The target is a KTSC domain-containing protein from an Acidobacteriaceae bacterium.

Target sequence: MHWRRLDSSVFRCAKYTDAERILYLLFRRGELYSYFGFPPRQYRDFLAADSQGQYFSQHIRGRFPYKHLSRRRPPRKPE

Starting minibinder sequence: GEEEEEAFVARLRRKAGNSPPLLLELLVGEIEEEVGGDEEETDRRALAVMRRVDAEEEEARRRAAEEEAQ

This is the structural model for those sequences.
Amino acid sequence: MHWRRLDSSVFRCAKYTDAERILYLLFRRGELYSYFGFPPRQYRDFLAADSQGQYFSQHIRGRFPYKHLSRRRPPRKPE
Amino acid sequence: GEEEEEAFVARLRRKAGNSPPLLLELLVGEIEEEVGGDEEETDRRALAVMRRVDAEEEEARRRAAEEEAQ
């Protein structure tokens, strides 16, 4: 249940919560997403894949409910 | 110093709303800017903080369970 660094050109870090079945992915471009209903077997396959980016595109993207978690605010501009 | 580090982490924890995933995102962003884009140093420092945060949560749960069992 700990964050782990990924050796990937797409992802920086991942965390998987087995009890809640939530995959958290920190992208190298700096955005954070959570994916719900994510099976433990697919997390193991994701970690073992030759390319996590390719695995994501083929098996994760668009296949699970998700939430964008980043809390970046645009800078306030003087009026 | 150590006080500056704790204040930095405390500020980011408040900004993250006590959400550990958001805390990691904020830590990575702030530390990477500080260390000039050194990703390995950034990740080492950010994950060290997250290990402490996770350990604090585990200890708090263990202590609460002990109190409830008594």

Every structure described here is a prediction, and every statement about binding is inferred from those structures rather than measured.

The first design carries E32R and is predicted to bind more weakly than the starting sequence. E32, on the binder's second helix, forms a salt bridge with target R12, whereas the arginine variant cannot be placed on the target with confidence. Reversing the charge probably turns an attraction into a repulsion, and the starting sequence remains the working design.

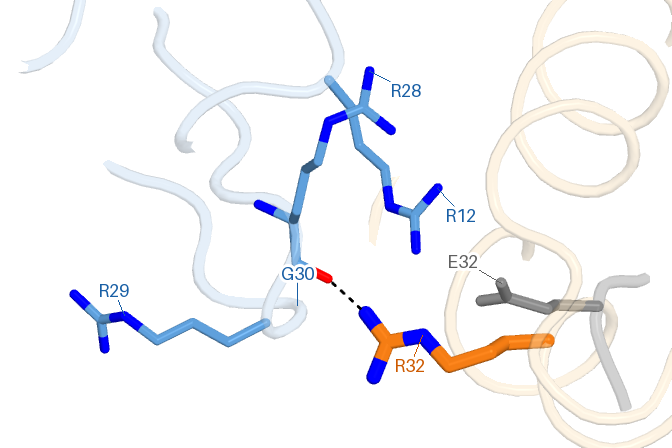
E32R near target R12, R28, R29 and G30, with the old side chain in gray, the new one in orange and the target's residues in blue. In every panel, a dashed line is a polar contact in that particular model; some don't hold up in repeat predictions, and the text doesn't count them.

With P21G, predicted binding is reduced. The proline, also on the second helix, rests against the aromatic rings of target W3 and Y24, and the glycine variant yields no reliable complex. Glycine offers those rings no side chain and loosens the backbone, either of which could explain the result.

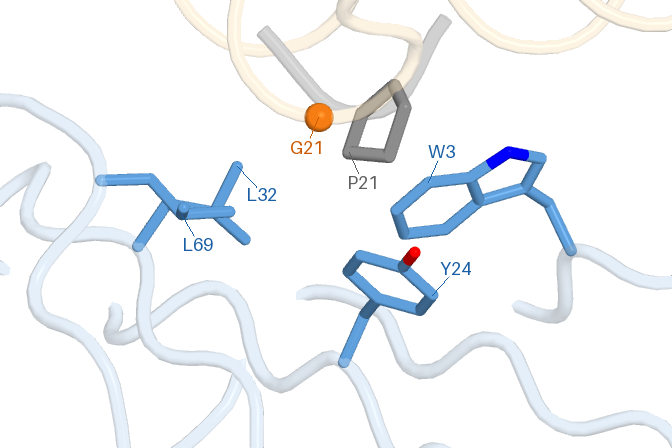
P21G beside target W3, Y24, L32 and L69.

P21I, at the same position, is disfavored by the calculation. Isoleucine supplies a nonpolar surface for target W3 and Y24, yet the binder's placement is again uncertain. Taken with the glycine result, this suggests that the site depends on proline's compact ring or its constrained backbone, and the proline stays.

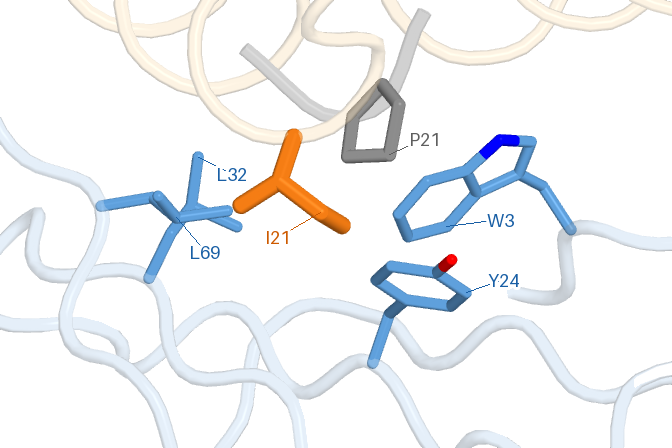
P21I with target W3, Y24, L32 and L69.

Predicted affinity rises with E25L. The glutamate on the second helix lies against target L26, L32 and S70 and hydrogen-bonds to S70. Leucine gives up that bond but touches L32, L69 and S70. Nearby, binder P21 trades target W3 for L32, and binder L22 loses contact with L69 and S70. A nonpolar side chain plausibly suits this leucine-rich patch better than a carboxylate, which is costly to strip of water. E25L enters the working design.

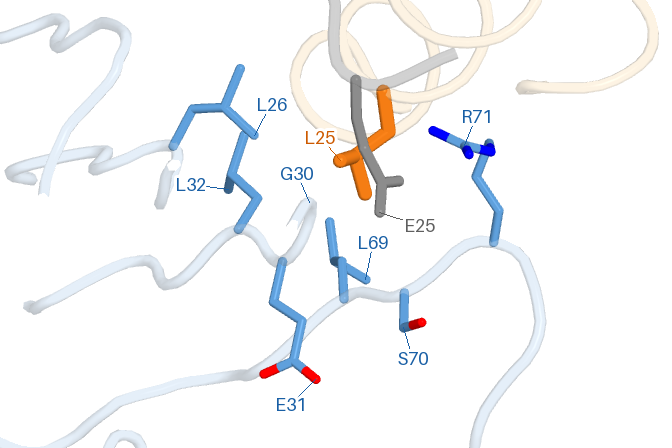
E25L among target L26, L32, L69 and S70.

A46M+A48E is predicted to bind much more weakly than the working design. Both alanines sit on the binder's third helix, and neither makes a lasting contact with the target. The variant has no dependable bound structure, so the contacts cannot say which swap is responsible, and the pair is dropped.

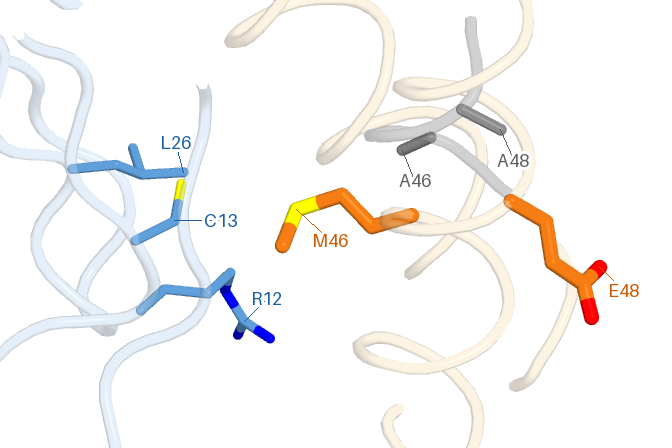
A46M+A48E, shown with target R12, C13 and L26.

For E32D+E40N, predicted affinity falls. The shorter D32 retains the salt bridge to target R12, and N40 on the third helix hydrogen-bonds to target R5, which E40 only grazes. However, binder L25 loses its contacts with target L32 and L69. The new hydrogen bond may not repay the lost nonpolar contact and negative charge, though the two swaps cannot be judged separately. Neither is kept.

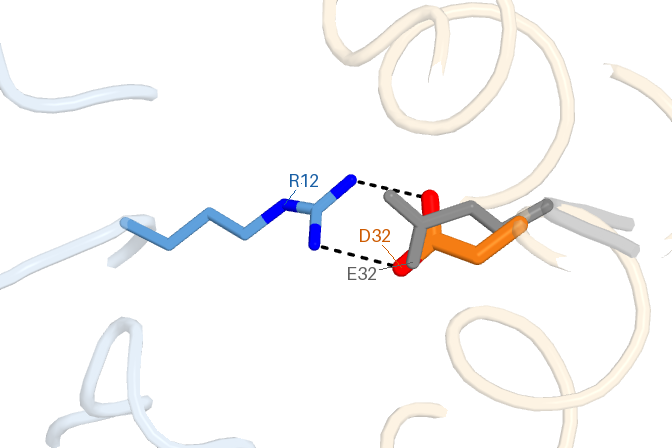
E32D next to target R12.

The calculation disfavors L47E. In this complex the leucine, on the third helix, covers target W3, R4 and C13. Glutamate exchanges those contacts for a salt bridge to target R5, while binder D54 loses its salt bridge to target K15. The exposed ion pair seems to be worth less than what it displaces in this setting, so the working design retains leucine.

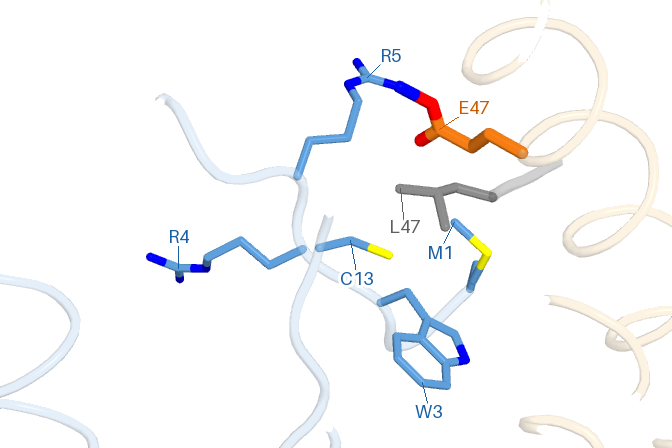
L47E with target W3, R4, R5 and C13.

T42I leaves predicted binding essentially unchanged. Threonine and isoleucine both merely brush target R12 from the third helix. That arginine also changes salt-bridge partners, from binder E32 to binder E39, with no evident net effect. The swap is not carried forward.

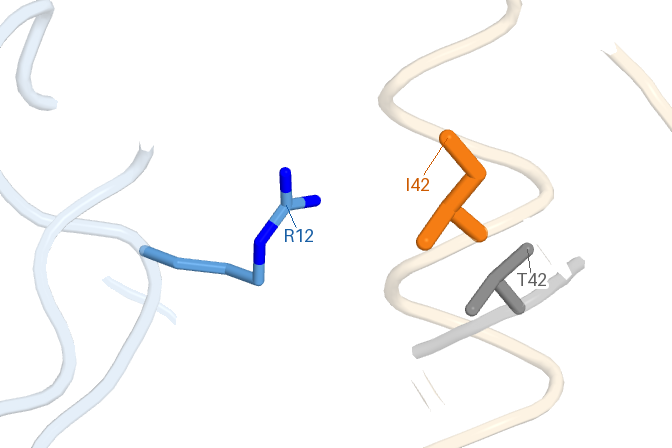
T42I beside target R12.

Predicted affinity falls sharply with L25S+E39D. Serine hydrogen-bonds to the backbone of target G30 but abandons the leucine's contacts with L32, L69 and S70. On the third helix, E39 pairs with target R5 and R28, and the shorter D39 pairs with R12 and R28 instead. Since position 39 still finds arginine partners, uncovering the nonpolar patch is the likelier cause, although neither swap is isolated. The working design stands.

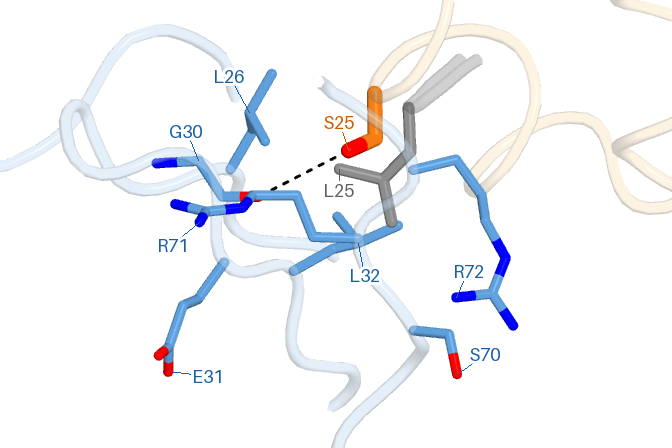
L25S near target G30, L32 and S70.

A46M by itself is strongly disfavored by the calculation. An alanine with no persistent target contact gives way to a long side chain, and the complex can no longer be modelled with confidence. Methionine may not fit with the binder seated as it is. This swap alone is thus enough to account for the result of A46M+A48E, and it is set aside.

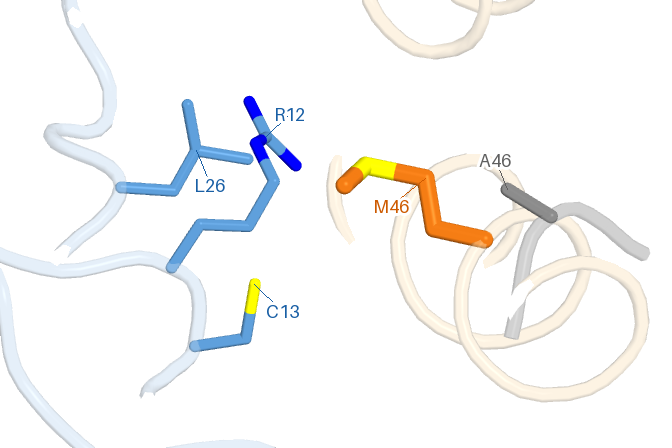
A46M with target R12, C13 and L26.

V28E+A46M is predicted to bind more tightly. On the second helix, V28 makes only glancing contact with target R12 and L26, whereas E28 lies along both and forms salt bridges with R12 and R71. The binder shifts on the target, M46 settles against R12, and binder E32 gains a salt bridge to target R71.

Because methionine alone is so unfavorable, the glutamate evidently changes its setting, perhaps by drawing the binder into a position with room for it. V28E is not tested alone, so it is unknown whether the methionine adds anything. Both swaps join the working design.

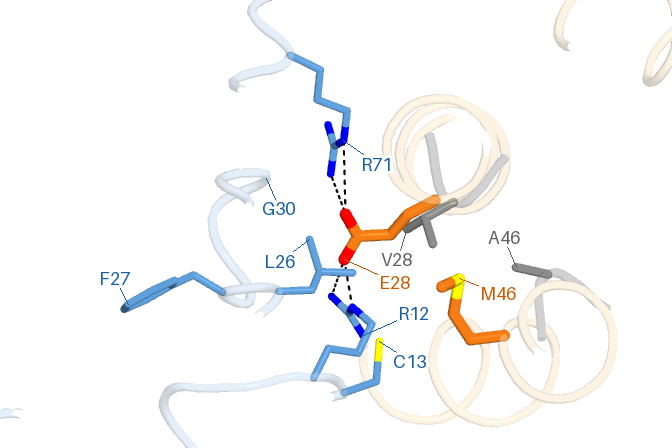
V28E+A46M with target R12, C13, L26 and R71.

Predicted binding is improved by T42I+L47E. In the shifted complex, T42 already touches target R12, and isoleucine keeps that contact with a more nonpolar side chain. L47 now rests against target R5 alone, which E47 only skims. Farther away, F8 on the binder's first helix gains contacts with target R72 and R73.

Earlier, T42I alone was neutral and L47E alone was unfavorable in the calculation. One reading is that leucine has less to lose now that it no longer covers W3 and C13, leaving an acid better suited to the neighborhood of R5. The gain cannot be assigned to either swap, and both are carried forward.

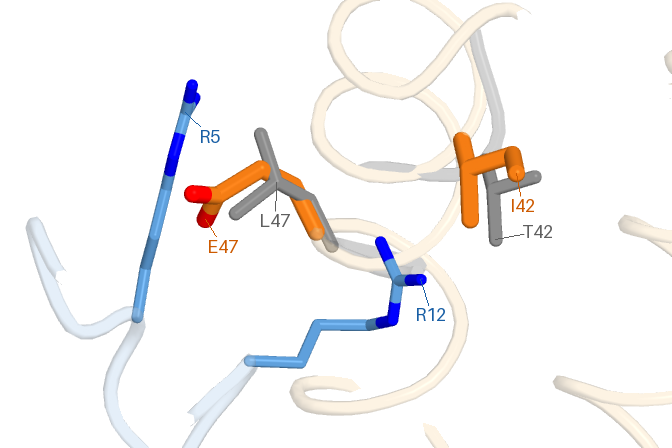
T42I+L47E beside target R5 and R12.

The calculation favors G17K. Neither glycine nor lysine at this position on the first helix makes sustained contact with the target. Elsewhere, binder L22 gains target L69 as binder L25 leaves it for R72, and binder E28 moves its salt bridge from target R71 to R72. These rearrangements do not clearly explain the gain, which may be indirect, since lysine supports a helix better than glycine does. K17 becomes part of the working design.

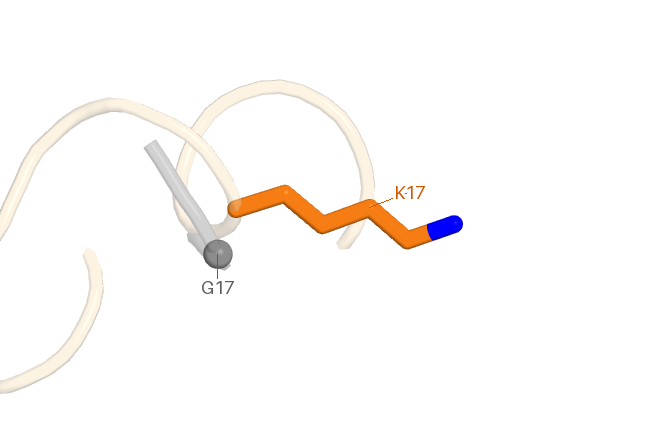
G17K, with no target residue close enough to be drawn.

With K17P+D54I, predicted binding is greatly reduced. K17 lies away from the target, but D54 on the third helix touches target M1, H2 and W3 and hydrogen-bonds to the backbone of H2 and W3. The variant has no trustworthy placement. An isoleucine side chain cannot make those bonds, and proline may distort the first helix, so either swap could be responsible. Both are discarded.

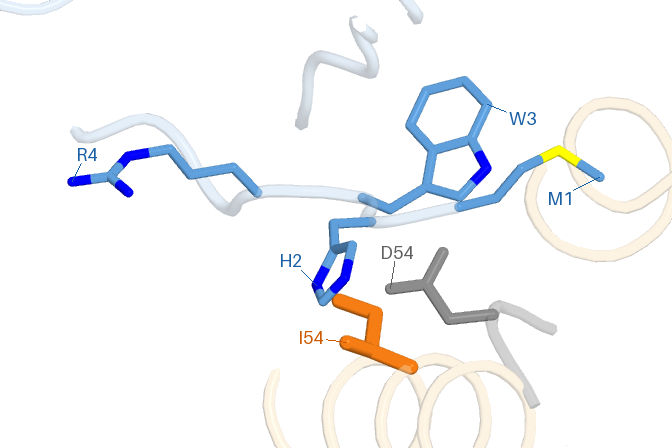
D54I near target M1, H2, W3 and R4.

D43N is predicted to bind far more weakly. From the third helix, D43 forms salt bridges with target R5, R12 and R28. Asparagine is almost the same size but neutral, and it manages only a hydrogen bond to R12. The comparison points to negative charge as a requirement within this arginine cluster, and the aspartate stays.

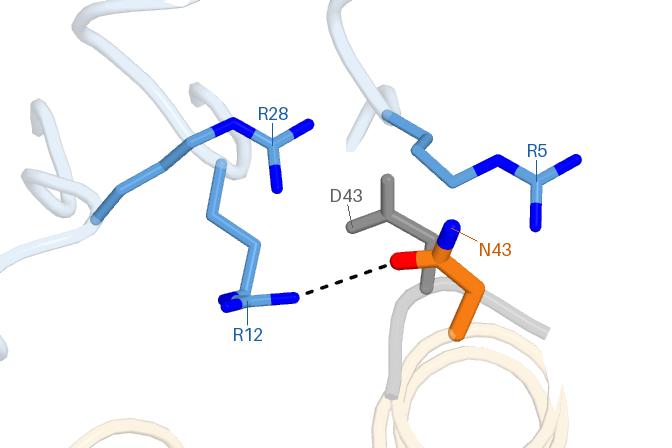
D43N among target R5, R12 and R28.

Predicted affinity drops steeply for E4L+E47F. Position 4, on the first helix, stays clear of the target with either side chain. In the current working design E47 forms a salt bridge with target R5, which phenylalanine replaces with contact against R5 and C13. The binder shifts, and binder L25 and E28 lose their hold on target R72. The bulky ring may force this movement, although E4L could also contribute, and the pair is not kept.

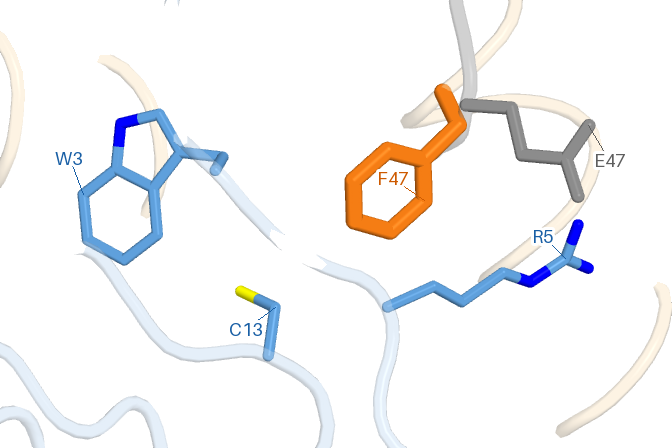
E47F with target W3, R5 and C13.

The calculation strongly disfavors D43E. Glutamate preserves the charge that binder D43 presents to target R5, R12 and R28, yet no convincing complex emerges. Together with D43N, this suggests that the site needs both the negative charge and the short reach of aspartate, which is retained.

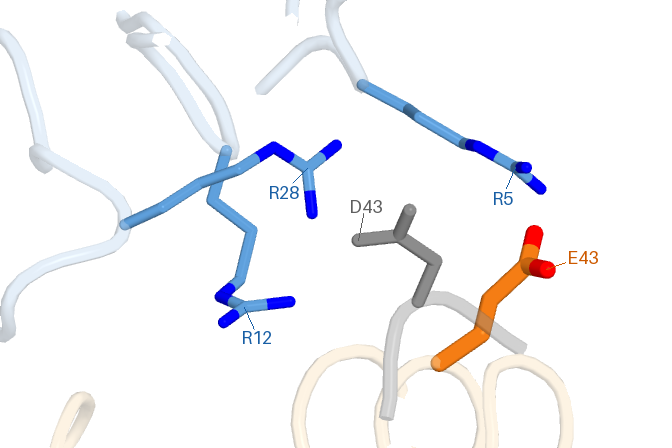
D43E, laid onto the earlier design's pose, with target R5, R12 and R28.

F8Y+E47W is predicted to bind much more weakly. Binder F8 lies against target R71, R73 and P74, but tyrosine makes no lasting contact. Tryptophan spreads across target W3, R4, R5 and C13 at the expense of the salt bridge to R5. The binder shifts again, and its second helix loses contacts with target L69 and R72. The resemblance to the E47F design suggests that a large ring at position 47 gains local contact while unseating other regions, though each ring comes with a second swap. The working design is left as it is.

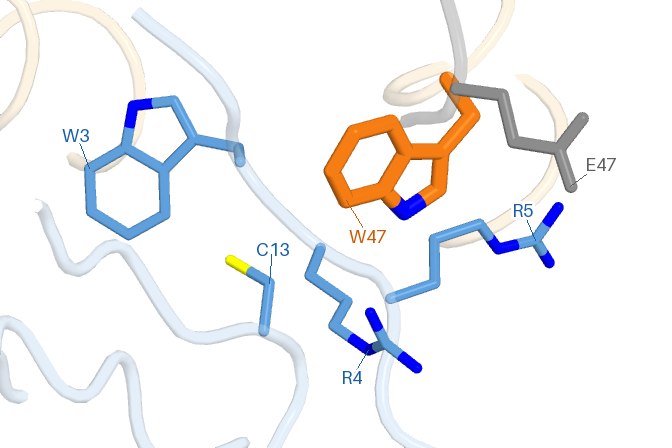
E47W against target W3, R4, R5 and C13.

The best design overall therefore carries G17K+E25L+V28E+T42I+A46M+L47E. It is predicted to bind far more tightly than the starting sequence, and its interface is modelled with confidence.

Final sequence: GEEEEEAFVARLRRKAKNSPPLLLLLLEGEIEEEVGGDEEEIDRRMEAVMRRVDAEEEEARRRAAEEEAQ

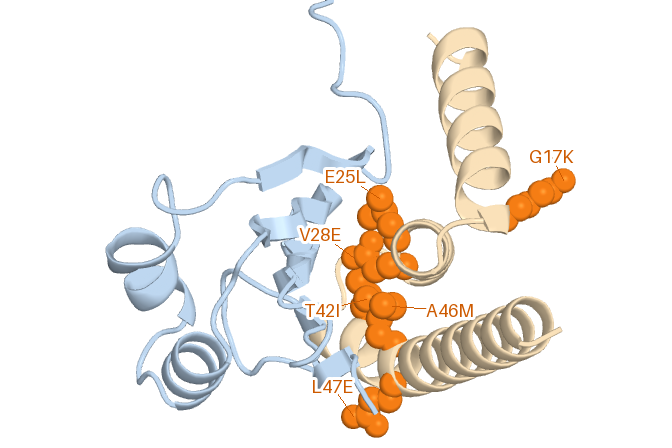
The whole final complex, with the target in pale blue, the binder in pale orange and the side chains that differ from the start as orange spheres.

Against this target, the predictions favor a binder that meets exposed arginines with acids and covers the neighboring nonpolar patches. Binder D43 is central, with the charge and length to engage target R5, R12 and R28, and binder E39, E40 and E47 surround the same cluster. Binder E28 links target R12 and R72, and binder E32 also pairs with R72. For the nonpolar surfaces, the predictions favor binder P21 against target Y24 and binder L25 against target L32. In the modelled complex, binder L24 and M50 cover target W3, binder F8 meets the target's R71 to P74 stretch, and binder D54 holds the backbone near the target's N terminus. Away from the interface, lysine is preferred to glycine at binder position 17.

The predictions argue against a positive charge at binder position 32, a neutral or longer side chain at 43, and glycine or isoleucine at 21. They also disfavor polar residues at 25 and, less certainly, large aromatic rings at 47. Some choices depend on their surroundings: M46 is favored only in the company of E28, and E47 only together with I42 in the shifted complex.